Nanobody mutations against the Nitrosospira acyl dehydratase

The target is an acyl dehydratase from Nitrosospira, and the binder is a nanobody. The site poses a mixed chemical problem. One target strand, G19 to A23, sets the positive charge of R21 beside the greasy surface of F22 and A23. Around it lie acids (D6, D25, E108), a loop turning through G24 and P26, the strand residues A104 and H106, and a polar loop of Q135, N136 and G137. A binder has to pair charges and bury hydrophobic surface within the same small footprint. The structures described here, and any rise, fall or lack of change in binding, are computational estimates, not measurements. Residues are numbered sequentially along each chain.

Target sequence: MPLPRDAPPARYLDDMKVGLRFAGDPRVVQEQEIIAFARQFDPQPFHIDAALASQTLFGGLIASGWHTAAMTMRLLLEAFPIGDGTIGLGGEAAWPNPVRANDAIHIEGEVSAVKPSRSHDDRGIVTVRTETKNQNGDVVQTLTANLLVFRRKSKSA

Starting nanobody: QVQLVESGGGLVQAGGTLKLSCAASGSISSLFRMAWYRQAPGKQRELVASIFQKGPILYADSVKGRFTISKDNAENTLYLRMNSLKPEDTAVYYCKATDIRGRGGADYWGQGTQVTVSS

In silico complex, binder last:
């Protein structure tokens, strides 16, 4: 069973504290990925056709905001894996700057709240703020998410 | 706690080359990321280049192809070699280190070194 080298350990509610920071390695966003996602999920001209996109307020092809969210989720799984899975209960996202082909994006995040369940001893709600940034340091997505997180089961880790 | 001290700034004519150094008071090999930032008069501080612990290097679009970031873990020093300098590169350049180990992590900043590109 291959294990990723240098992968961070999965986190459980027991490991969560307000102010806990995490960050991930950058990934390059390919133009063909932008177009493929958009054709399937967000087929607007400025996400599919570079020539038409150059005539818009964006001045060129940009990724769908939903694609940026999906890439951010992948980066979160790599940087901040949660035991029993990353289970979103809701949140807020914003896209202050677009993602363009050949951008390299990475995440930086922080736990902003930890609220153990009053009804169930084995879980709680953890609020996480995440910024996705490009190679220029521009924020391309902000995400504040409320996550359902369980305590570690059975025995000590 | 890591202290960072930049050096190597100065006055240079457009087209010239400078090499900045950032000496760290402790080990840099385990730091998540080291980076150069710059701040020109009247502008916000902006990212110039980053080097991540696992090796990835990123450059801001404005400097890609002209600047090279590197580090020497044995000497605990971060470098920025700046070629083909333009007046627009005039700024105070800052070294930043990010440590995410343990509780809370920390960001460390140097005092900055002035780079002035004339004509």
């Amino acid at each position: 069973m291959p294990l990723p080298r240098d992968a961070p350990p999965a986190r459980y509610l027991d490991d969560m504290k307000v102010g806990l920071r995490f960050a991930g390695d950058p990934r390059v966003v390919q133009e063909q990925e932008i177009i493929a996602f958009a054709r399937q999920f967000d087929p607007q001209p400025f996400h599919i056709d570079a020539a038409l996109a150059s005539q818009t307020l964006f001045g060129g092809l940009i990724a769908s905001g939903w694609h940026t969210a999906a890439m951010t989720m992948r980066l979160l799984l790599e940087a901040f894996p949660i035991g029993d899975g990353t289970i979103g209960l809701g949140g807020e996202a914003a896209w202050p700057n677009p993602v363009r082909a050949n951008d390299a994006i990475h995440i930086e995040g922080e736990v902003s709240a930890v609220k153990p369940s009053r009804s169930h001893d084995d879980r709680g709600i953890v609020t996480v703020r995440t910024e996705t940034k490009n190679q220029n340091g521009d924020v391309v997505q902000t995400l504040t998410a409320n996550l359902l997180v369980f305590r570690r089961k059975s025995k000590s880790a | 706690q890591v202290q960072l001290v930049e050096s190597g700034g100065g006055l240079v004519q457009a087209g010239g080359t400078l090499k900045l150094s950032c000496a760290a008071s402790g080990s840099i090999s385990s730091l998540f990321r080291m980076a150069w930032y710059r701040q020109a008069p009247g502008k916000q501080r902006e990212l110039v280049a980053s080097i991540f612990q696992k090796g990835p290097i990123l450059y801001a679009d404005s400097v890609k192809g002209r600047f090279t970031i590197s580090k020497d873990n044995a000497e605990n020093t971060l470098y920025l070699r700046m070629n083909s300098l333009k007046p627009e590169d005039t700024a105070v350049y800052y070294c930043k280190a990010t440590d995410i180990r343990g509780r809370g992590g920390a960001d460390y900043w140097g005092q900055g070194t002035q780079v002035t590109v004339s004509s």

In the starting model, binder R33 (CDR1) forms a salt bridge with target E108, and binder D107 (CDR3) forms one with target R21. Binder F32 (CDR1) covers A23 and G24. In CDR2, F52, P56 and L58 gather around P26, while K54 reaches D6 and D25. Framework residues L47, A60 and D61 meet the polar loop.

The first candidate carries two CDR3 mutations, I100V and G102P. The I100V, G102P variant shows improved predicted binding to the target. I100 only grazes A23, whereas V100 rests against R21 and F22. G102 has no lasting contact, and P102 comes lightly near R11, K17 and L20. The backbones of D99 and A106 also gain hydrogen bonds to R21, though K54 trades its salt bridge with D25 for simple packing. Proline is more rigid than glycine, which may help hold the loop, but the two mutations are not separated. Both carry forward in the working design.

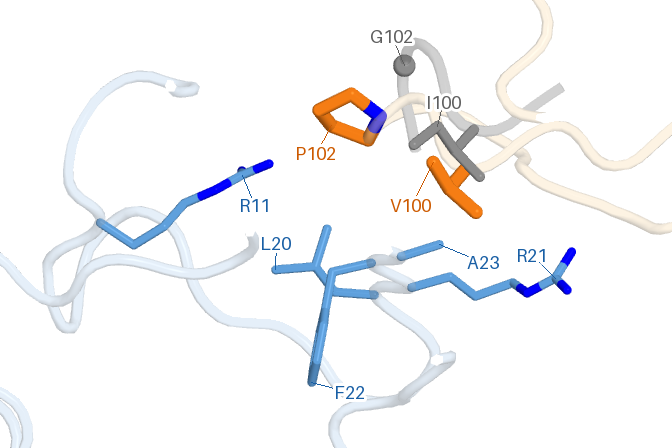
Close-up of I100V and G102P, with the old side chains gray, the new ones orange and the target's R11, L20, R21, F22 and A23 blue. Each close-up shows one of several predicted models, with close polar atoms joined by dashes; the text counts only contacts that most of the models share.

The next candidate changes one CDR3 residue, A106V. With A106V, the binder likely ranks far below the working design. A106 sits near target R21 and hydrogen-bonds to it through its backbone. The valine variant yields no placement that can be trusted, so its contacts cannot be read. Valine is bulkier than alanine, and there may be little room for it here. The working design keeps A106.

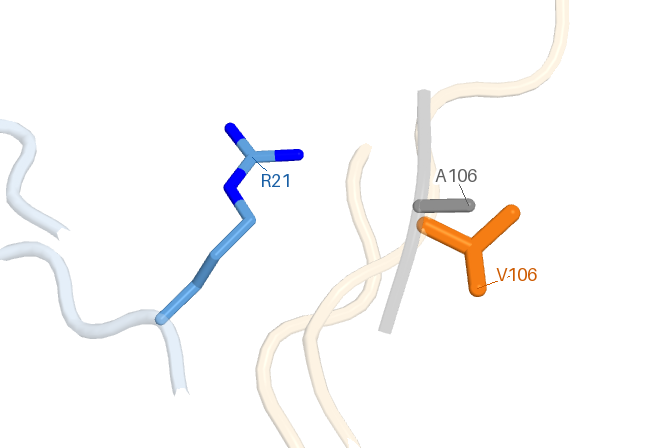
Close-up of A106V beside the target's R21.

Three CDR2 mutations come together next: F52W, L58S and Y59F. F52W, L58S, Y59F in the binder: likely a much poorer binder than the working design. Before the change, F52 packs against P26 and H106, L58 against P26, A104 and Q135, and Y59 lightly touches Q135. The model does not settle on a reliable pose afterward. Serine at 58 offers little hydrophobic surface to P26 and A104, a possible cause, but no single mutation can be blamed. None is kept.

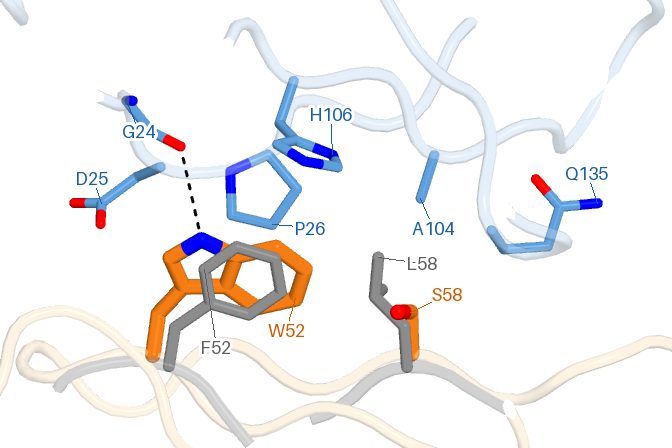
Close-up of F52W and L58S with the target's G24, D25, P26, A104, H106 and Q135.

Back in CDR3, a candidate pairs P102V with G105S. The P102V, G105S variant shows strongly reduced predicted binding to the target. P102 lightly meets R11, K17 and L20, and G105 lies close to R21. The variant's own pose is too uncertain to show what replaces those contacts. Serine adds a side chain where glycine has none, which may crowd the loop near R21, though the valine could matter as well. P102 and G105 stay.

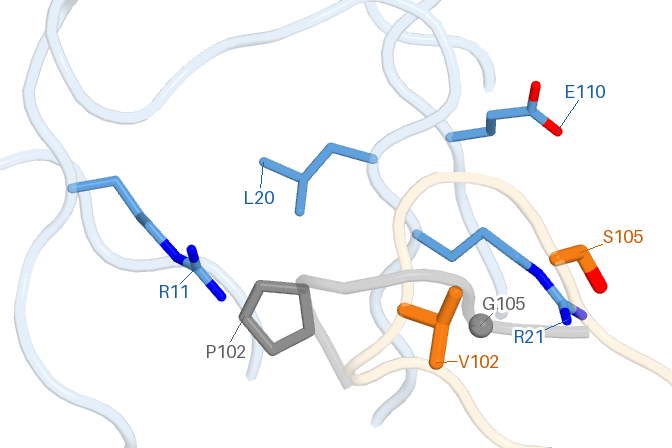
Close-up of P102V and G105S, the variant laid onto the earlier design's pose, with the target's R11, L20, R21 and E110.

In CDR1, the mutations are F32Q and R33L. With F32Q, R33L, the binder likely ranks far below the working design. F32 covers A23 and G24, and R33 holds its salt bridge with E108. No dependable pose emerges for the pair. Leucine has no charge to offer E108, so losing that pairing is a reasonable suspect, with the share of F32Q unresolved. The working design retains both original residues.

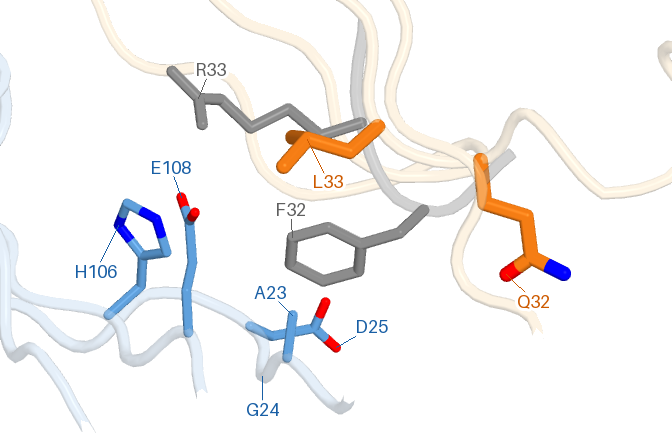
Close-up of R33L and F32Q, the variant laid onto the earlier design's pose, with the target's A23, G24, D25, H106 and E108.

A single mutation, G105Q, now tests position 105 alone. G105Q in the binder: likely a much poorer binder than the working design. The glycine makes only slight contact with target R21, and the glutamine variant has no pose firm enough to interpret. Glutamine is polar and could in principle suit an arginine, so its size in a tight loop is the likelier problem. G105 remains.

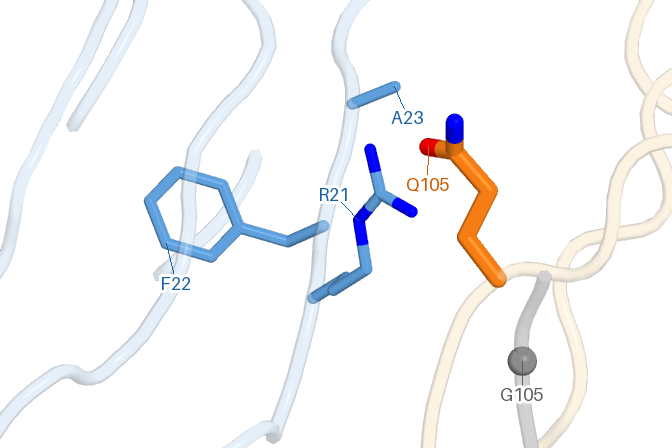
Close-up of G105Q with the target's R21, F22 and A23.

The next candidate alters three CDR3 positions: V100Y, P102M and G105D. The V100Y, P102M, G105D variant shows strongly reduced predicted binding to the target. V100 packs on R21 and F22, P102 brushes R11, K17 and L20, and G105 sits near R21. Their replacements cannot be placed with confidence. An acid at 105 has the right charge for R21, yet the candidate fails to gain from it; added bulk along the loop may be the cost. The three effects are not separable, and all three are dropped.

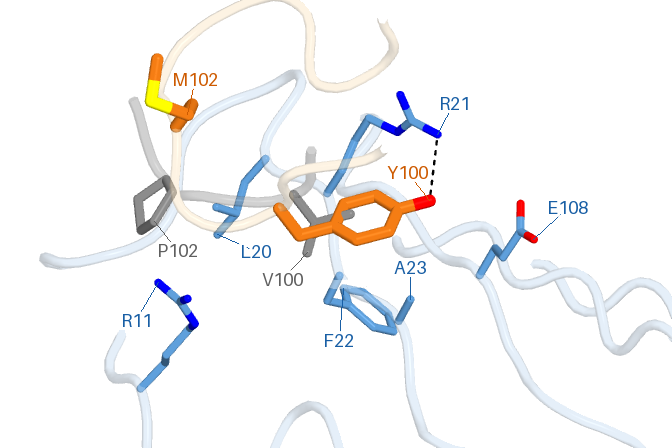
Close-up of V100Y and P102M with the target's R11, L20, R21, F22, A23 and E108.

Attention turns to CDR2 with P56I. With P56I, the binder likely ranks above the working design. P56 packs on P26 alone, while I56 packs on both D25 and P26. K54 regains its salt bridge with D25 in place of packing, although A106 loses its backbone hydrogen bond to R21. Isoleucine's larger hydrophobic side chain probably covers P26 and its surroundings more fully. I56 joins the working design.

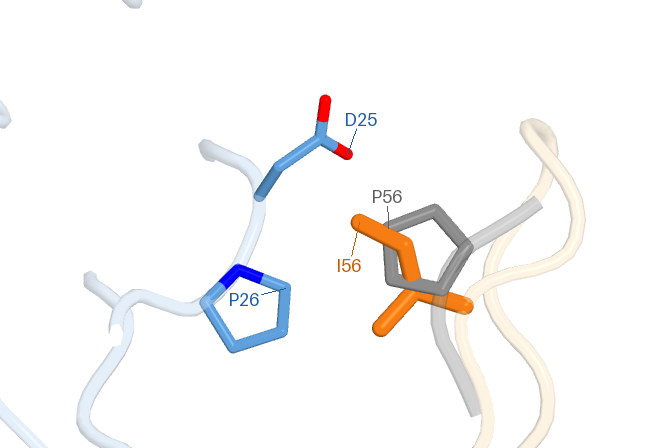
Close-up of P56I with the target's D25 and P26.

Position 102 is then changed by itself, with P102Y. P102Y in the binder: likely a much poorer binder than the working design. The proline's light contacts with R11, K17 and L20 disappear, and Y102 finds no lasting contact of its own. Elsewhere, F32 loses its packing on H106 and D99 its backbone hydrogen bond to R21. Tyrosine is larger and more flexible than proline, which may disturb the loop. P102 stays.

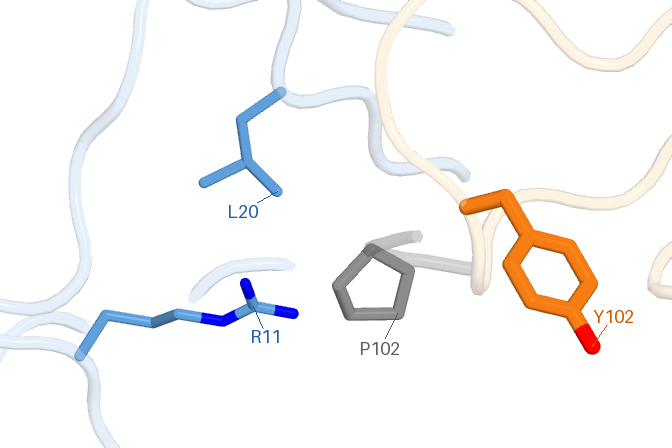
Close-up of P102Y with the target's R11 and L20.

Another CDR3 candidate combines V100A, P102V and A106S. The V100A, P102V, A106S variant shows strongly reduced predicted binding to the target. V100 now packs on R21, F22 and A23, while P102 and A106 make only light contacts. The variant's interface is too poorly defined to compare. Alanine leaves less hydrophobic surface for F22 and A23, a plausible contribution that the other two mutations obscure. None is carried forward.

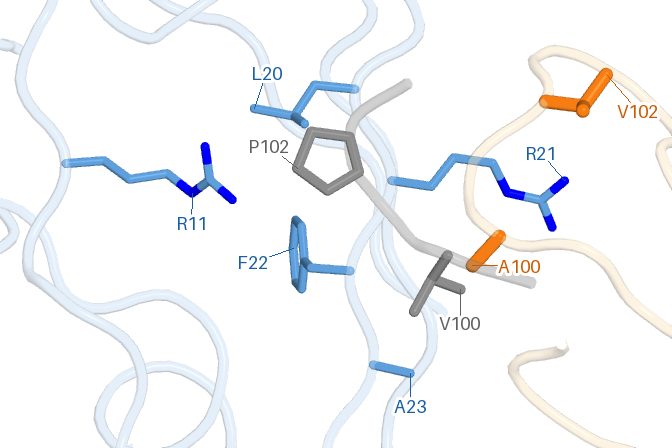
Close-up of V100A and P102V with the target's R11, L20, R21, F22 and A23.

A subtler mutation follows in CDR3, D99E. With D99E, the binder likely ranks far below the working design. D99 hydrogen-bonds to R21 through its backbone, and E99 has no stable target contact. The packing of F32 on H106 goes too. Charge is unchanged, so the longer side chain may be what upsets the loop. D99 is retained.

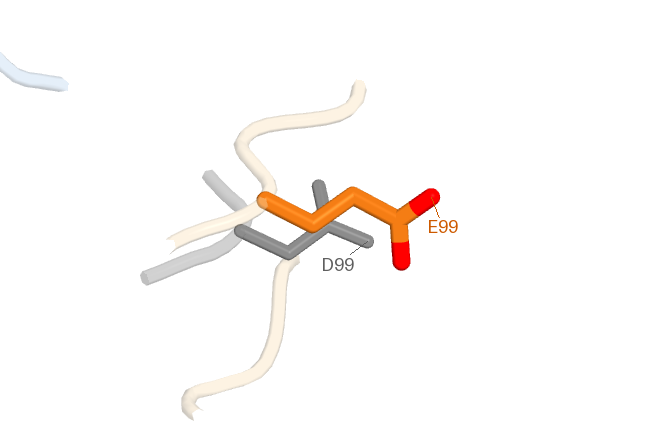
Close-up of D99E, where no target residue is close enough to be drawn.

The next candidate spreads aromatic residues across all three CDRs: R33Y, F52Y and V100W. R33Y, F52Y, V100W in the binder: likely a much poorer binder than the working design. The originals give a salt bridge with E108, packing on P26 and H106, and packing on R21, F22 and A23, respectively. What the new residues do is unclear, for want of a trustworthy pose. Tyrosine cannot supply R33's positive charge to E108, but the other mutations may also contribute. All three original residues remain.

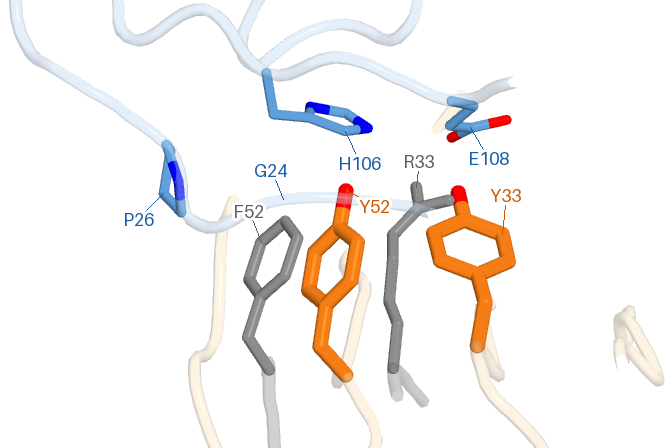
Close-up of F52Y and R33Y with the target's G24, P26, H106 and E108.

Three scattered mutations come next: F32N in CDR1, Y59S in CDR2 and R103P in CDR3. The F32N, Y59S, R103P variant shows improved predicted binding to the target. The contacts do not readily explain this. F32 packs on A23, G24 and H106, while N32 only grazes A23. Position 59 touches Q135 lightly either way, and position 103 has no lasting contact before or after. K54 adds packing on D25 and D61 adds packing on N136, but D99 loses its backbone hydrogen bond to R21. Proline may stiffen the loop at 103, though nothing isolates its effect. All three mutations enter the working design.

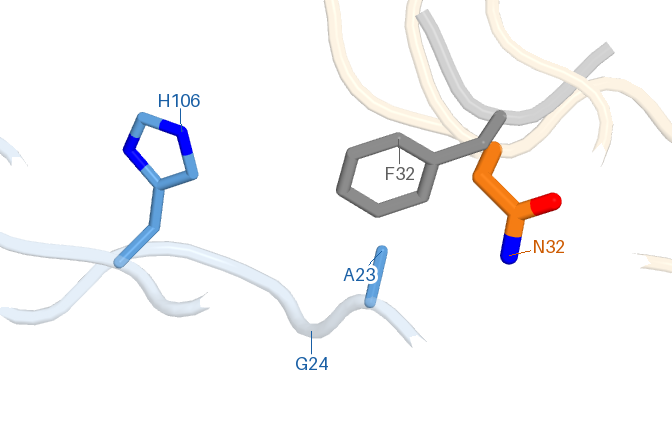
Close-up of F32N with the target's A23, G24 and H106.

A further CDR3 candidate carries V100M, G104S and D107Y. With V100M, G104S, D107Y, the binder likely ranks far below the working design. Here the contacts can be followed. M100 packs on R21, F22 and A23, a little more widely than V100, and S104 gains a backbone-to-backbone hydrogen bond with R21. D107, however, gives up its salt bridge with R21, and Y107 merely packs there. Losing that opposite charge may outweigh the gains, though the mutations are not tested separately. The working design is unchanged.

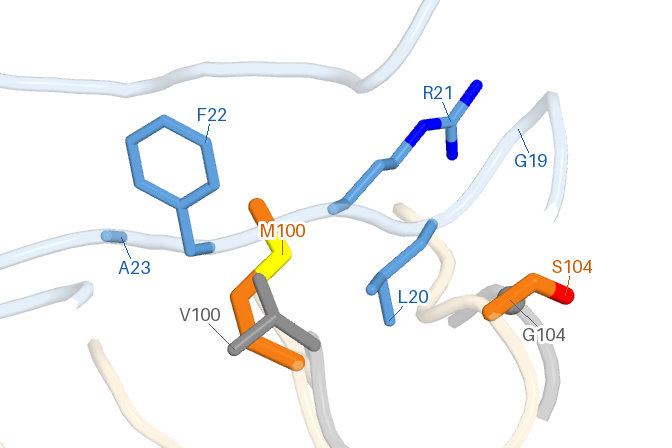
Close-up of V100M and G104S with the target's G19, L20, R21, F22 and A23.

In CDR2, a candidate joins I56V to L58P. I56V, L58P in the binder: likely a much poorer binder than the working design. I56 packs on D25 and P26, and L58 on P26, A104 and Q135. The altered loop has no pose worth reading in detail. Valine is only slightly smaller than isoleucine, so the swap of leucine for rigid proline looks the more suspect, without proof. I56 and L58 stay.

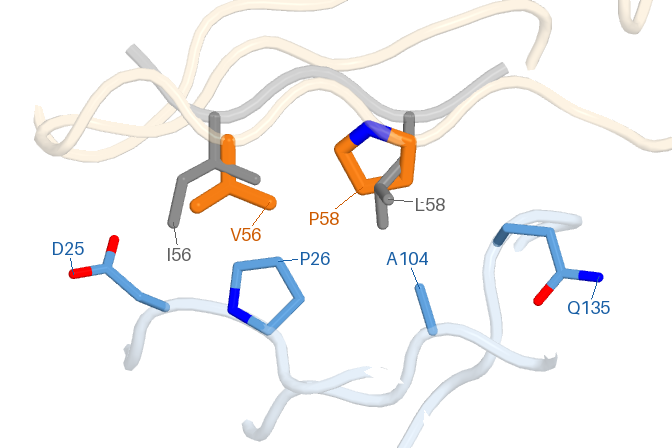
Close-up of L58P and I56V with the target's D25, P26, A104 and Q135.

The best design overall is therefore the one carrying F32N, P56I, Y59S, I100V, G102P and R103P, predicted to be a far better binder than the starting nanobody.

Final nanobody: QVQLVESGGGLVQAGGTLKLSCAASGSISSLNRMAWYRQAPGKQRELVASIFQKGIILSADSVKGRFTISKDNAENTLYLRMNSLKPEDTAVYYCKATDVRPPGGADYWGQGTQVTVSS

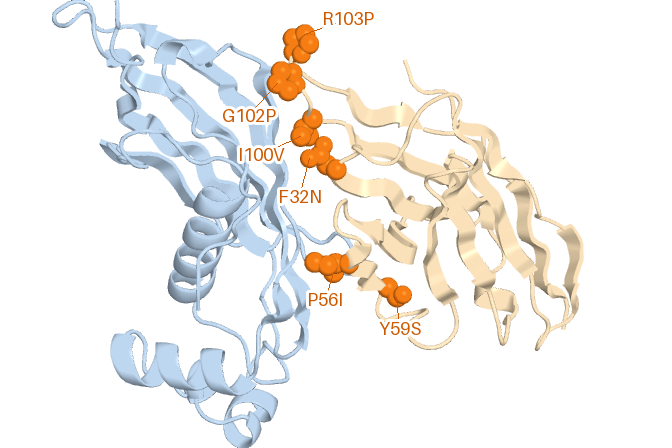
The whole final complex, with the target pale blue, the binder pale orange and the side chains that differ from the start shown as orange spheres.

The predictions favor a binder that answers this target's charges and greasy patches separately. Opposite E108 they favor a positive side chain, R33; opposite R21, a negative one, D107; and near D6 and D25, the lysine K54. Replacements at 33 and 107 fare badly, but always in company, and K54 is never varied. Around P26, hydrophobic side chains suit the site: I56 has direct support, while F52 and L58 are supported only by combined mutations. D61 and L47 hold the Q135 to G137 loop in the model, untested.

In CDR3, a mid-sized hydrophobic residue such as V100 fits against R21 and F22, with alanine, methionine and larger aromatics all appearing only in losing combinations. The clearest cautions come from single mutations: avoid tyrosine at 102, glutamine at 105, valine at 106 and even glutamate at 99. Proline at 102 and 103 is compatible with the best prediction, but its separate benefit is unknown. So is that of N32 and S59, whose weak contacts are a reminder that a better prediction need not come from a visibly richer interface.